Researcher: The target is an acylphosphatase from Gammaproteobacteria: MAKICISAFVAGKVQGVWFRKSTMDEALSYGLTGWVRNLSDGRVQVMLCGESNAVRQVEAWLQIGPALANVAQVISESLPYDESFNGFVMRGDEREC

The starting antibody Fv is: VH: QVQLVQSGAEVKKPGSSVKVSCKASGYTFTDYFISWVRQAPGQGLEYLGIILPLKVRANYNEKFKGRVTITADKSTSTAYMELSSLRSEDTAVYYCARSSLQPRELESGMDVWGQGTMVTVSS VL: DVVMTQSPLSLPVTLGQPASISCRSSQSVQYNPDNIYLYWFQQRPGQSPRRLIYEASKRASGVPDRFSGSGSGTDFTLKISRVEAEDVGVYYCMQSFGYPLTFGQGTKLEIK

Computed backbone of the complex, before any changes:
């Protein structure tokens, strides 16, 4: 029942393969808050917040990713719960500016 | 009690396929990965792939790309590994193992292993 | 692929004496002091592998305290403080830092 946050970095063929959208869809289906963005070094960064079981499920899904992705590594770090996020959004997209 | 029970030994001819089952009990099947590892006689351990049963999606060792298929049936808590186009060098014991790959989770990483399934490929 | 290299590959040991097995990775398998993706397994003759150590140094449940793990970055060690007859077998390190998951070649521990 505890609420947590997880910060994750996903490496591999993970940009240009719908990774951000798929992550958002997975996170929203579990009622999570946070964000996902592409990084300039080719990785995807994810912030997942919510009930620990739900966060764990989406964190596990990151190891696999969407069908077009090829995930080579996921590095994650548990953080204290941060209630400041509203919904789950894609960053570094049209809303970046 | 957490347990993984595999299907029995198989003898196969080159060019055929084998499908090994791994039935889980004593835990919530969809809360853990199932990994597949093989060991040729007198040799070390070799990773084949991993599946997240809740999503029925797998990540494969590229060495076996196109020949290995890993699936799961949530209703029977059973994972499957199928290896096609068998060669004599595929002779090995095939293991399933329950896995969590995140160090901060409770006792992560291949904590329970099946008993192994000997697959012999001979002409 | 992350290459895991064990040494020695064969380790004859006198009963009651310590044993030490080295595992070196081709790249770091550690993100920070608390995120170490390194495991040790024991495989007794005729048996499935058994996990001994996770996160480089944490002993799995039911593993005797004579087994200990240490190391960081790319260099890791498994130690047995006093070898017993039941410790005969092959020991493997493994990394889960990147896919594919990879094992060391194994170290065969024997009583001489």
């Amino acid at each position: 029942m505890a609420k947590i946050c997880i910060s994750a970095f996903v490496a591999g063929k993970v940009q240009g393969v719908w990774f951000r959208k798929s992550t958002m869809d997975e996170a929203l289906s579990y009622g999570l808050t946070g964000w996902v963005r592409n990084l300039s070094d080719g990785r995807v960064q994810v912030m997942l917040c919510g009930e620990s079981n739900a966060v764990r499920q989406v964190e596990a899904w990151l190891q696999i990713g969407p069908a077009l992705a090829n995930v080579a590594q996921v590095i994650s770090e548990s953080l204290p719960y941060d209630e400041s996020f509203n919904g789950f959004v894609m960053r570094g997209d049209e809303r970046e500016c | 009690q957490v347990q993984l029970v595999q299907s029995g030994a198989e003898v196969k001819k080159p060019g055929s396929s084998v499908k090994v089952s791994c039935k889980a009990s004593g835990y919530t099947f969809t809360d853990y990965f199932i990994s597949w590892v093989r060991q040729a006689p007198g040799q070390g351990l070799e990773y084949l792939g991993i599946i997240l049963p809740l999503k029925v999606r797998a990540n494969y060792n590229e060495k076996f790309k196109g020949r290995v298929t890993i699936t799961a049936d949530k209703s029977t808590s059973t994972a499957y590994m199928e290896l096609s186009s068998l060669r004599s060098e595929d002779t090995a014991v095939y293991y399933c193992a329950r896995s969590s790959l995140q160090p901060r989770e409770l006792e992560s990483g291949m904590d329970v292993w099946g008993q192994g399934t000997m697959v012999t490929v001979s002409s | 692929d992350v290459v895991m290299t064990q040494s020695p590959l064969s380790l004859p040991v006198t009963l009651g004496q310590p044993a030490s097995i080295s595992c070196r990775s081709s790249q770091s398998v550690q993100y920070n002091p608390d995120n170490i993706y390194l495991y040790w397994f024991q495989q007794r003759p005729g048996q499935s592998p058994r996990r001994l150590i996770y996160e480089a140094s944490k002993r799995a449940s039911g593993v005797p305290d004579r087994f200990s793990g240490s190391g960081s970055g790319t260099d890791f060690t498994l130690k047995i403080s006093r070898v017993e007859a039941e410790d005969v077998g092959v020991y493997y390190c493994m990394q889960s830092f990147g896919y594919p998951l990879t094992f060391g070649q194994g170290t065969k521990l024997e009583i001489k």

Where do they meet?

Modeller: Numbering each chain sequentially, the heavy-chain loops cover the target's helical stretch from R56 to I64 and reach its E26. The light-chain loops lie along target strand residues A72 to S76. All structures and changes in binding here are computed, and none is confirmed by measurement.

Researcher: What does heavy-chain L52→F/L54→K/N59→S/R104→M do?

Modeller: It is predicted to diminish binding greatly. In the starting heavy chain, L52 rests on target A60 and W61, L54 grazes target Y30 and Q57, and N59 and R104 hydrogen-bond to the target backbone. The variant has no reliable pose, so its contacts cannot explain the drop. The start remains the running best.

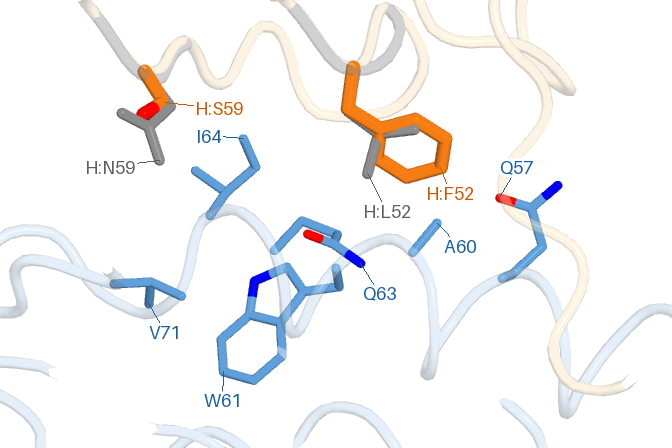
Heavy-chain N59→S/L52→F overlaid on the earlier pose near target A60, W61 and Q63, with old side chains gray, new ones orange and target residues blue. Only one of the repeated predictions is pictured each time, with dashes for its possible hydrogen bonds; the description keeps to bonds found in a majority of the models.

Researcher: And heavy-chain K55→G/R104→L with light-chain N35→H/Y37→S?

Modeller: That variant is far less likely to bind, by the model. It replaces the heavy-chain K55 salt bridge to target E26, light-chain Y37 against target I75, and two residues hydrogen-bonding to the target S76 backbone. Any of these could matter, but the new arrangement is uncertain.

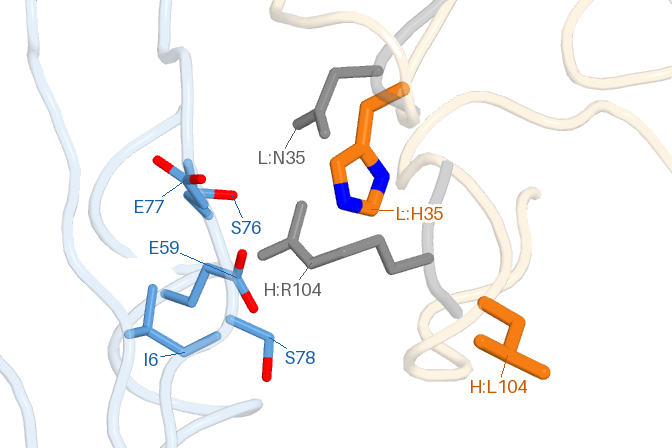
Heavy-chain R104→L and light-chain N35→H overlaid on the earlier pose near target E59, S76 and E77.

Researcher: What about heavy-chain R57→L?

Modeller: The predicted effect is positive, and this becomes the running best. Arginine lies against target I64, P66 and A67 and hydrogen-bonds to the G65 backbone. Leucine keeps only the I64 contact, and heavy-chain N59 loses its bond to the target Q63 backbone. The contacts alone do not explain the gain, though a neutral side chain may suit this nonpolar patch better.

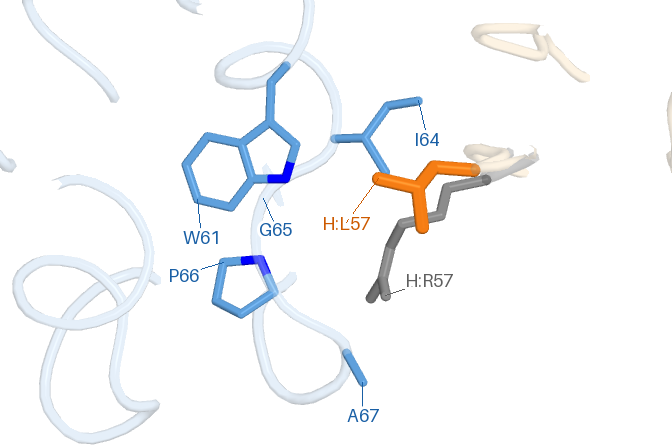
Heavy-chain R57→L beside target I64, G65, P66 and A67.

Researcher: How does heavy-chain F33→R/P103→L fare?

Modeller: It is expected to enhance affinity greatly, and both substitutions carry forward. Heavy-chain position 33 trades packing against target A60 and Q63 for a hydrogen bond to Q63. Where proline touches target E59, leucine spreads across E59, A60, Q63 and V74 and makes a backbone hydrogen bond to E59. Leucine has the backbone NH that proline lacks, which may help, but this comparison cannot divide the credit.

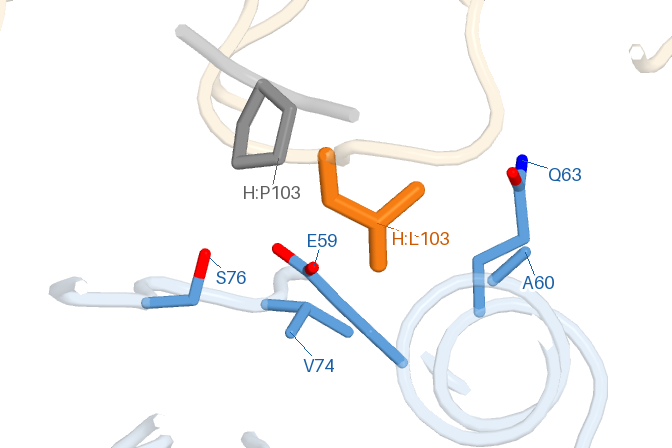
Heavy-chain P103→L among target E59, A60, Q63 and V74.

Researcher: What happens with heavy-chain Q102→F/L103→P and light-chain Y31→F/N35→L?

Modeller: The predicted effect is strongly negative. In the running best, heavy-chain Q102 leans on target R56, heavy-chain L103 bonds to target E59, and both light-chain residues sit by target I75, N35 only loosely. With no dependable pose for the variant, I cannot say which change matters.

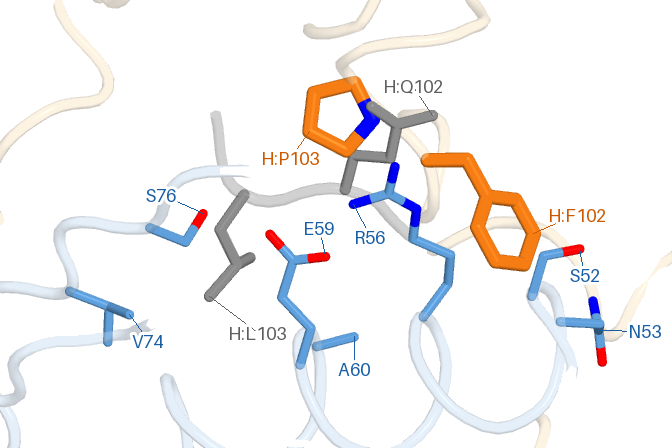
Heavy-chain L103→P/Q102→F overlaid on the earlier pose near target R56, E59 and A60.

Researcher: And heavy-chain L103→P alone?

Modeller: It is predicted to diminish binding sharply. The new pose is unresolved, but proline cannot donate a backbone hydrogen bond to target E59 and has less reach toward target V74. Leucine therefore appears important in this background, with arginine at heavy-chain position 33.

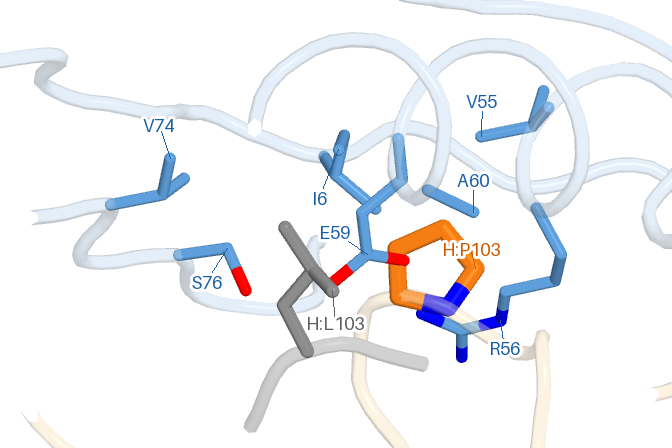
Heavy-chain L103→P overlaid on the earlier pose near target E59, A60 and V74.

Researcher: What of heavy-chain L57→R/L103→P with light-chain N35→L/Y99→R?

Modeller: This is expected to reduce affinity greatly. Beforehand, heavy-chain L57 and light-chain N35 only brush the target, while light-chain Y99 lies against target Q63 and V71 to Q73. The variant cannot be placed reliably, and the proline alone could account for the loss.

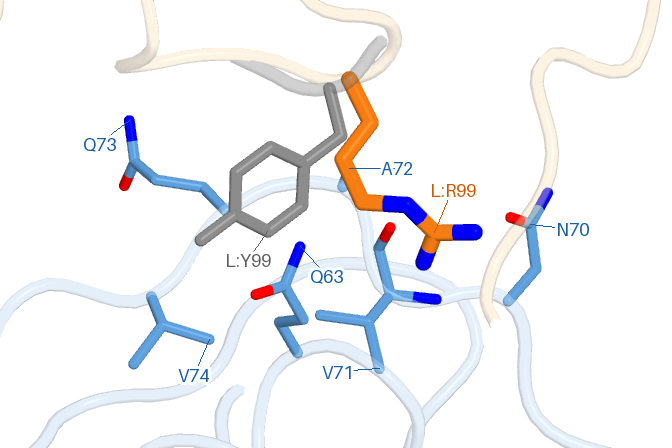
Light-chain Y99→R overlaid on the earlier pose near target Q63, V71, A72 and Q73.

Researcher: How about light-chain G98→L/Y99→R?

Modeller: It is less likely to bind, by the model. Glycine hardly reaches target A72, whereas leucine rests on target Q73. Arginine keeps the backbone pairing with target A72 and bonds to the Q63 backbone, but loses the tyrosine's packing. Heavy-chain L103 also loses its bond to target E59. These losses may outweigh the added contacts.

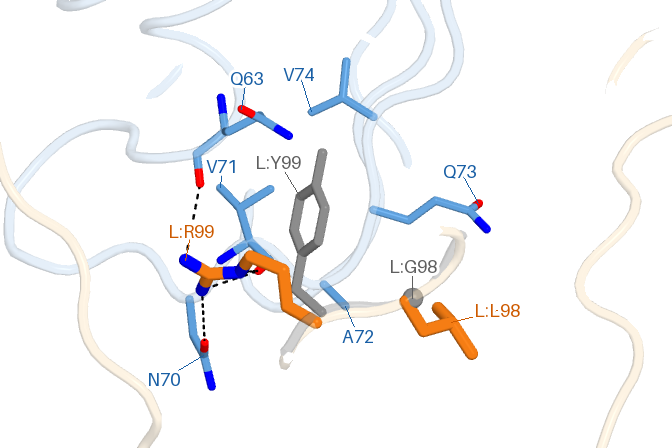
Light-chain G98→L/Y99→R beside target Q63, A72 and Q73.

Researcher: And heavy-chain L103→P with light-chain Y99→R?

Modeller: Here the predicted effect is strongly negative. Both outgoing residues pack broadly around target Q63 and make backbone hydrogen bonds. No trustworthy pose shows what replaces them, but the result resembles that of the proline alone.

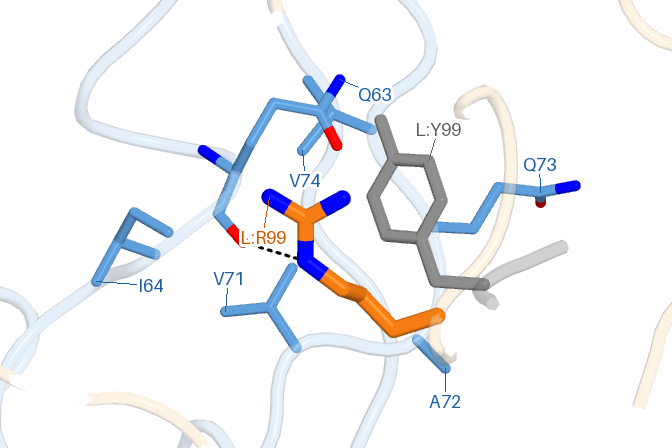
Light-chain Y99→R near target Q63, I64, V71 and A72.

Researcher: What comes of heavy-chain R33→F/L54→M/L103→P with light-chain G98→L?

Modeller: It is predicted to boost binding and becomes the running best. In the heavy chain, F33 exchanges arginine's hydrogen bond for packing against target A60 and Q63, M54 keeps target Q57 but leaves Y30, and P103 retains only target Q63. Light-chain L98 covers target A72 and Q73. Heavy-chain N59 and L101 gain hydrogen bonds to target Q63, and heavy-chain Q102 gains one to target R56.

So proline is tolerated here, perhaps because phenylalanine covers surface that leucine vacates. Since heavy-chain F33 and P103 are starting residues, the net advance over the R57→L variant belongs jointly to heavy-chain M54 and light-chain L98.

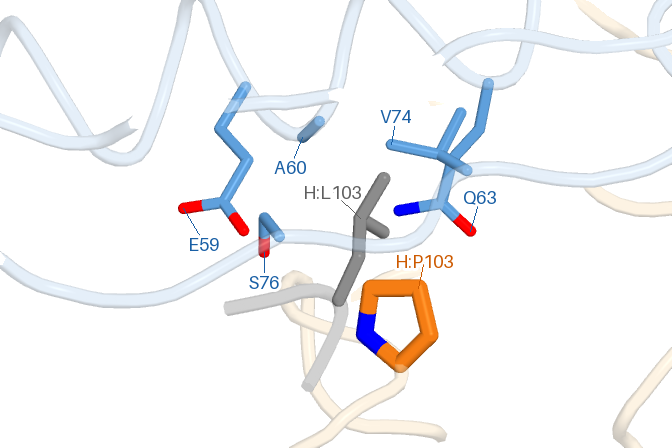
Heavy-chain L103→P beside target E59, A60, Q63 and V74.

Researcher: What does heavy-chain F33→W/M54→S do?

Modeller: It is expected to reduce affinity substantially. Tryptophan keeps target A60 and Q63 and adds I64, while serine replaces packing against target Q57 with a hydrogen bond. Heavy-chain R104 loses its bond to target S78. These shifts hardly explain so large a drop, though the bigger ring may fit poorly or methionine's nonpolar surface may be missed.

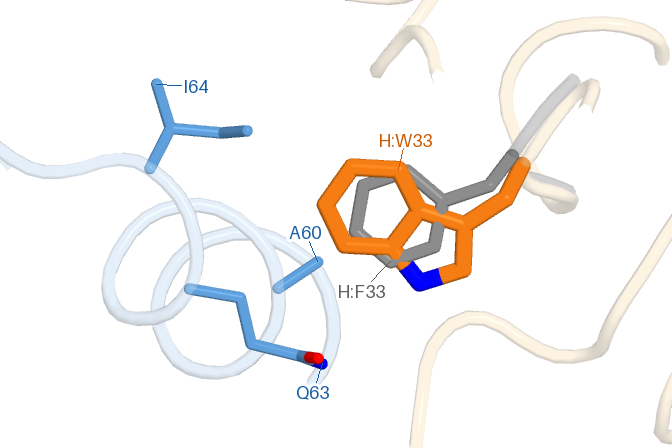
Heavy-chain F33→W beside target A60, Q63 and I64.

Researcher: How does heavy-chain S108→N with light-chain Y99→R compare?

Modeller: The predicted effect is negative. Neither residue at heavy-chain position 108 steadily touches the target. Arginine, like tyrosine, bonds to target Q63 and A72, but heavy-chain T30 and M54 lose their contacts with target Q57, and heavy-chain N59 loses its bond to target Q63.

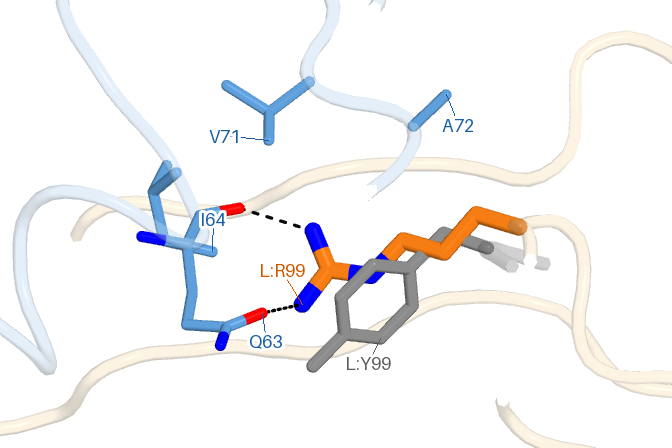
Light-chain Y99→R among target Q63, I64, V71 and A72.

Researcher: And light-chain Y99→R by itself?

Modeller: It is predicted to diminish binding. Local contacts with target Q63 and A72 persist, yet heavy-chain T30, N59 and L101 lose hydrogen bonds. I infer that the flexible, charged side chain seats the wider interface less well than the aromatic ring.

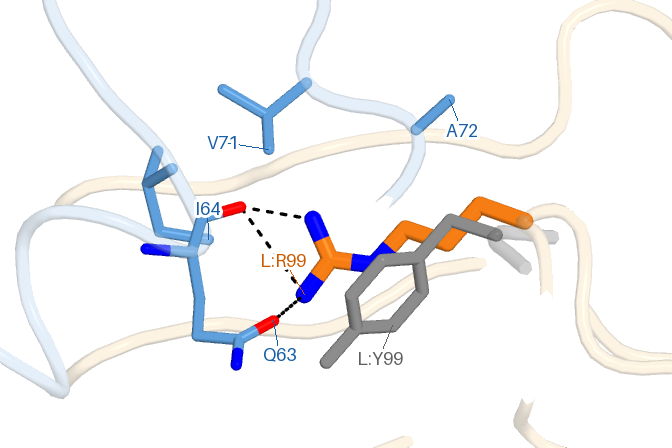
Light-chain Y99→R with target Q63, I64, V71 and A72.

Researcher: What about heavy-chain L52→V with light-chain Y31→R?

Modeller: By the model, this variant is much less likely to bind. Valine keeps target A60 but exchanges W61 for I64. Arginine retains the tyrosine's contact with target I75, adding a bond to the S76 backbone and a salt bridge to E77. Meanwhile, heavy-chain L101, Q102 and P103 lose contacts along the target helix. The new salt bridge apparently cannot compensate, although neither substitution is isolated.

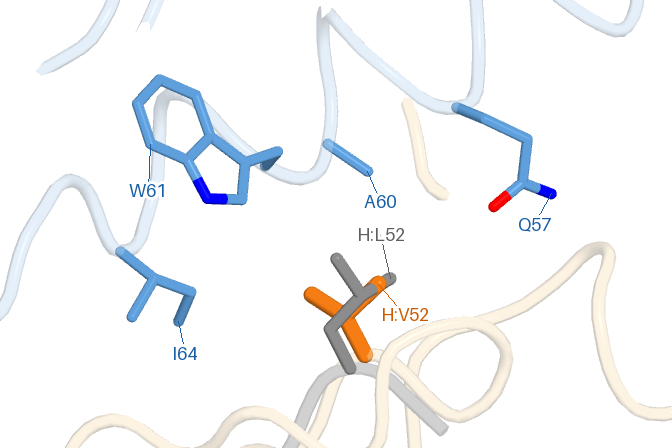
Heavy-chain L52→V beside target A60, W61 and I64.

Researcher: How does heavy-chain R104→K fare?

Modeller: It is expected to reduce affinity. Arginine forms a salt bridge with target E59 and hydrogen bonds to S76 and S78, whereas lysine merely rests against S76. The charge is the same, so arginine's branched group of hydrogen-bond donors is probably what links helix and strand.

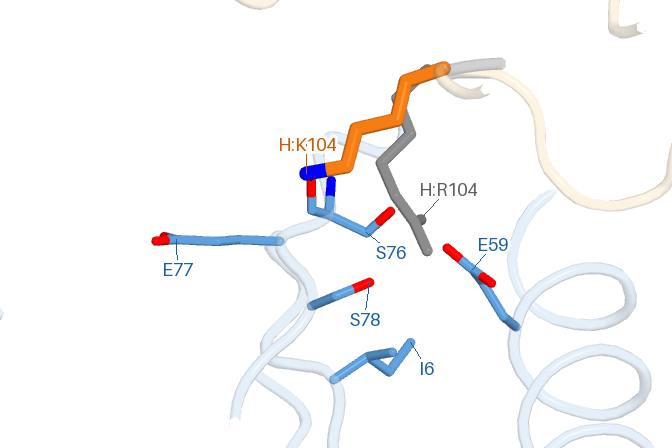
Heavy-chain R104→K near target E59, S76 and S78.

Researcher: And heavy-chain S108→N alone?

Modeller: The predicted effect is roughly neutral, and the running best keeps serine. Neither side chain makes lasting contact with the target, which fits that result.

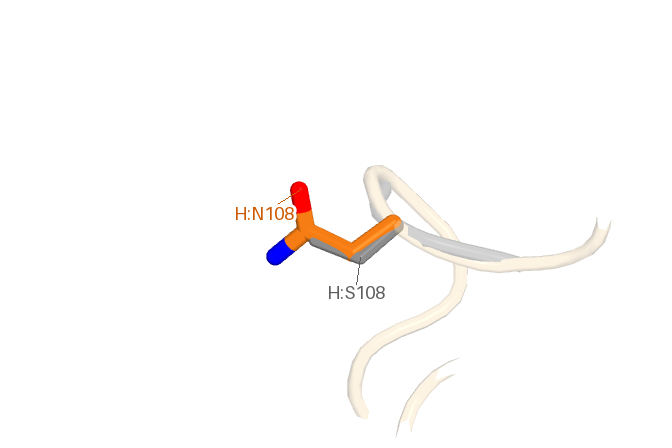
Heavy-chain S108→N, with no target residue close enough to draw.

Researcher: What does heavy-chain I50→T do?

Modeller: It is expected to leave affinity about unchanged, so isoleucine stays. Isoleucine only skims target I64 and threonine has no steady contact, so there seems little to lose.

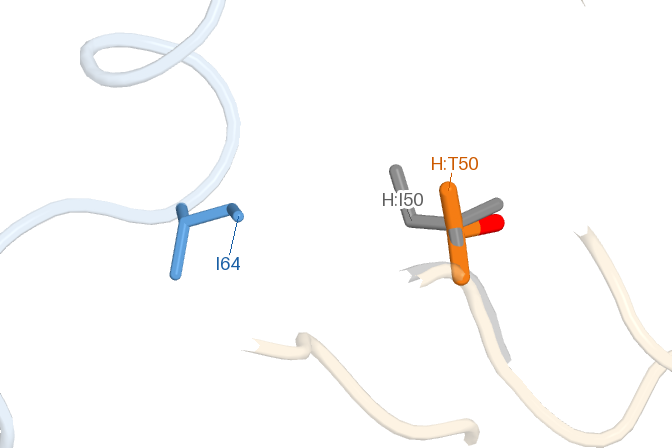
Heavy-chain I50→T near target I64.

Researcher: Which design is best overall?

Modeller: The one carrying heavy-chain L54→M/R57→L and light-chain G98→L. It has a confidently modelled interface and is far more likely to bind than the start, by the model.

Its sequence is: VH: QVQLVQSGAEVKKPGSSVKVSCKASGYTFTDYFISWVRQAPGQGLEYLGIILPMKVLANYNEKFKGRVTITADKSTSTAYMELSSLRSEDTAVYYCARSSLQPRELESGMDVWGQGTMVTVSS VL: DVVMTQSPLSLPVTLGQPASISCRSSQSVQYNPDNIYLYWFQQRPGQSPRRLIYEASKRASGVPDRFSGSGSGTDFTLKISRVEAEDVGVYYCMQSFLYPLTFGQGTKLEIK

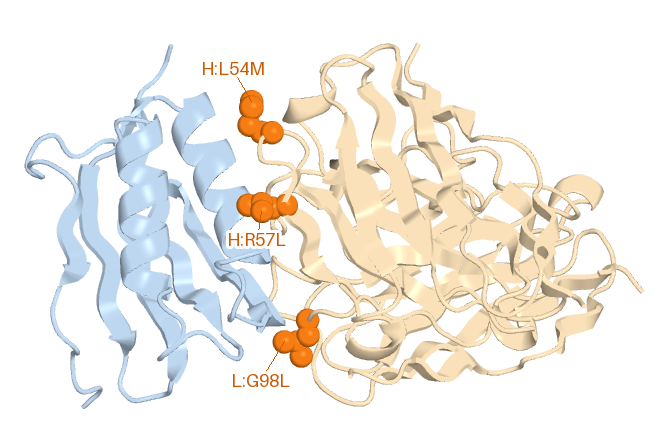
The whole final complex, with the target pale blue, the binder pale orange and side chains that differ from the start as orange spheres.

Researcher: What does this target want from a binder?

Modeller: The predictions favor nonpolar cover over its helix, with heavy-chain F33 and L52 around target A60, W61 and Q63, heavy-chain M54 against target Q57, and leucine over arginine at heavy-chain position 57. Along the strand, light-chain Y31, Y37 and F97 surround target I75, light-chain L98 covers target A72 and Q73, and light-chain Y99 bonds to target Q63 and A72. Complementary charges complete the site: heavy-chain K55, R104 and E105 pair with target E26, E59 and R56, respectively. Many of these roles rest on modelled contacts or combined substitutions.

Single substitutions argue against lysine at heavy-chain position 104, arginine at light-chain position 99, and heavy-chain P103 in the R33 background. Combined ones suggest caution about enlarging heavy-chain F33 or shrinking heavy-chain L52 or M54. Overall, the predictions favor side chains that fit their own patch while preserving the surrounding hydrogen bonds to the target helix.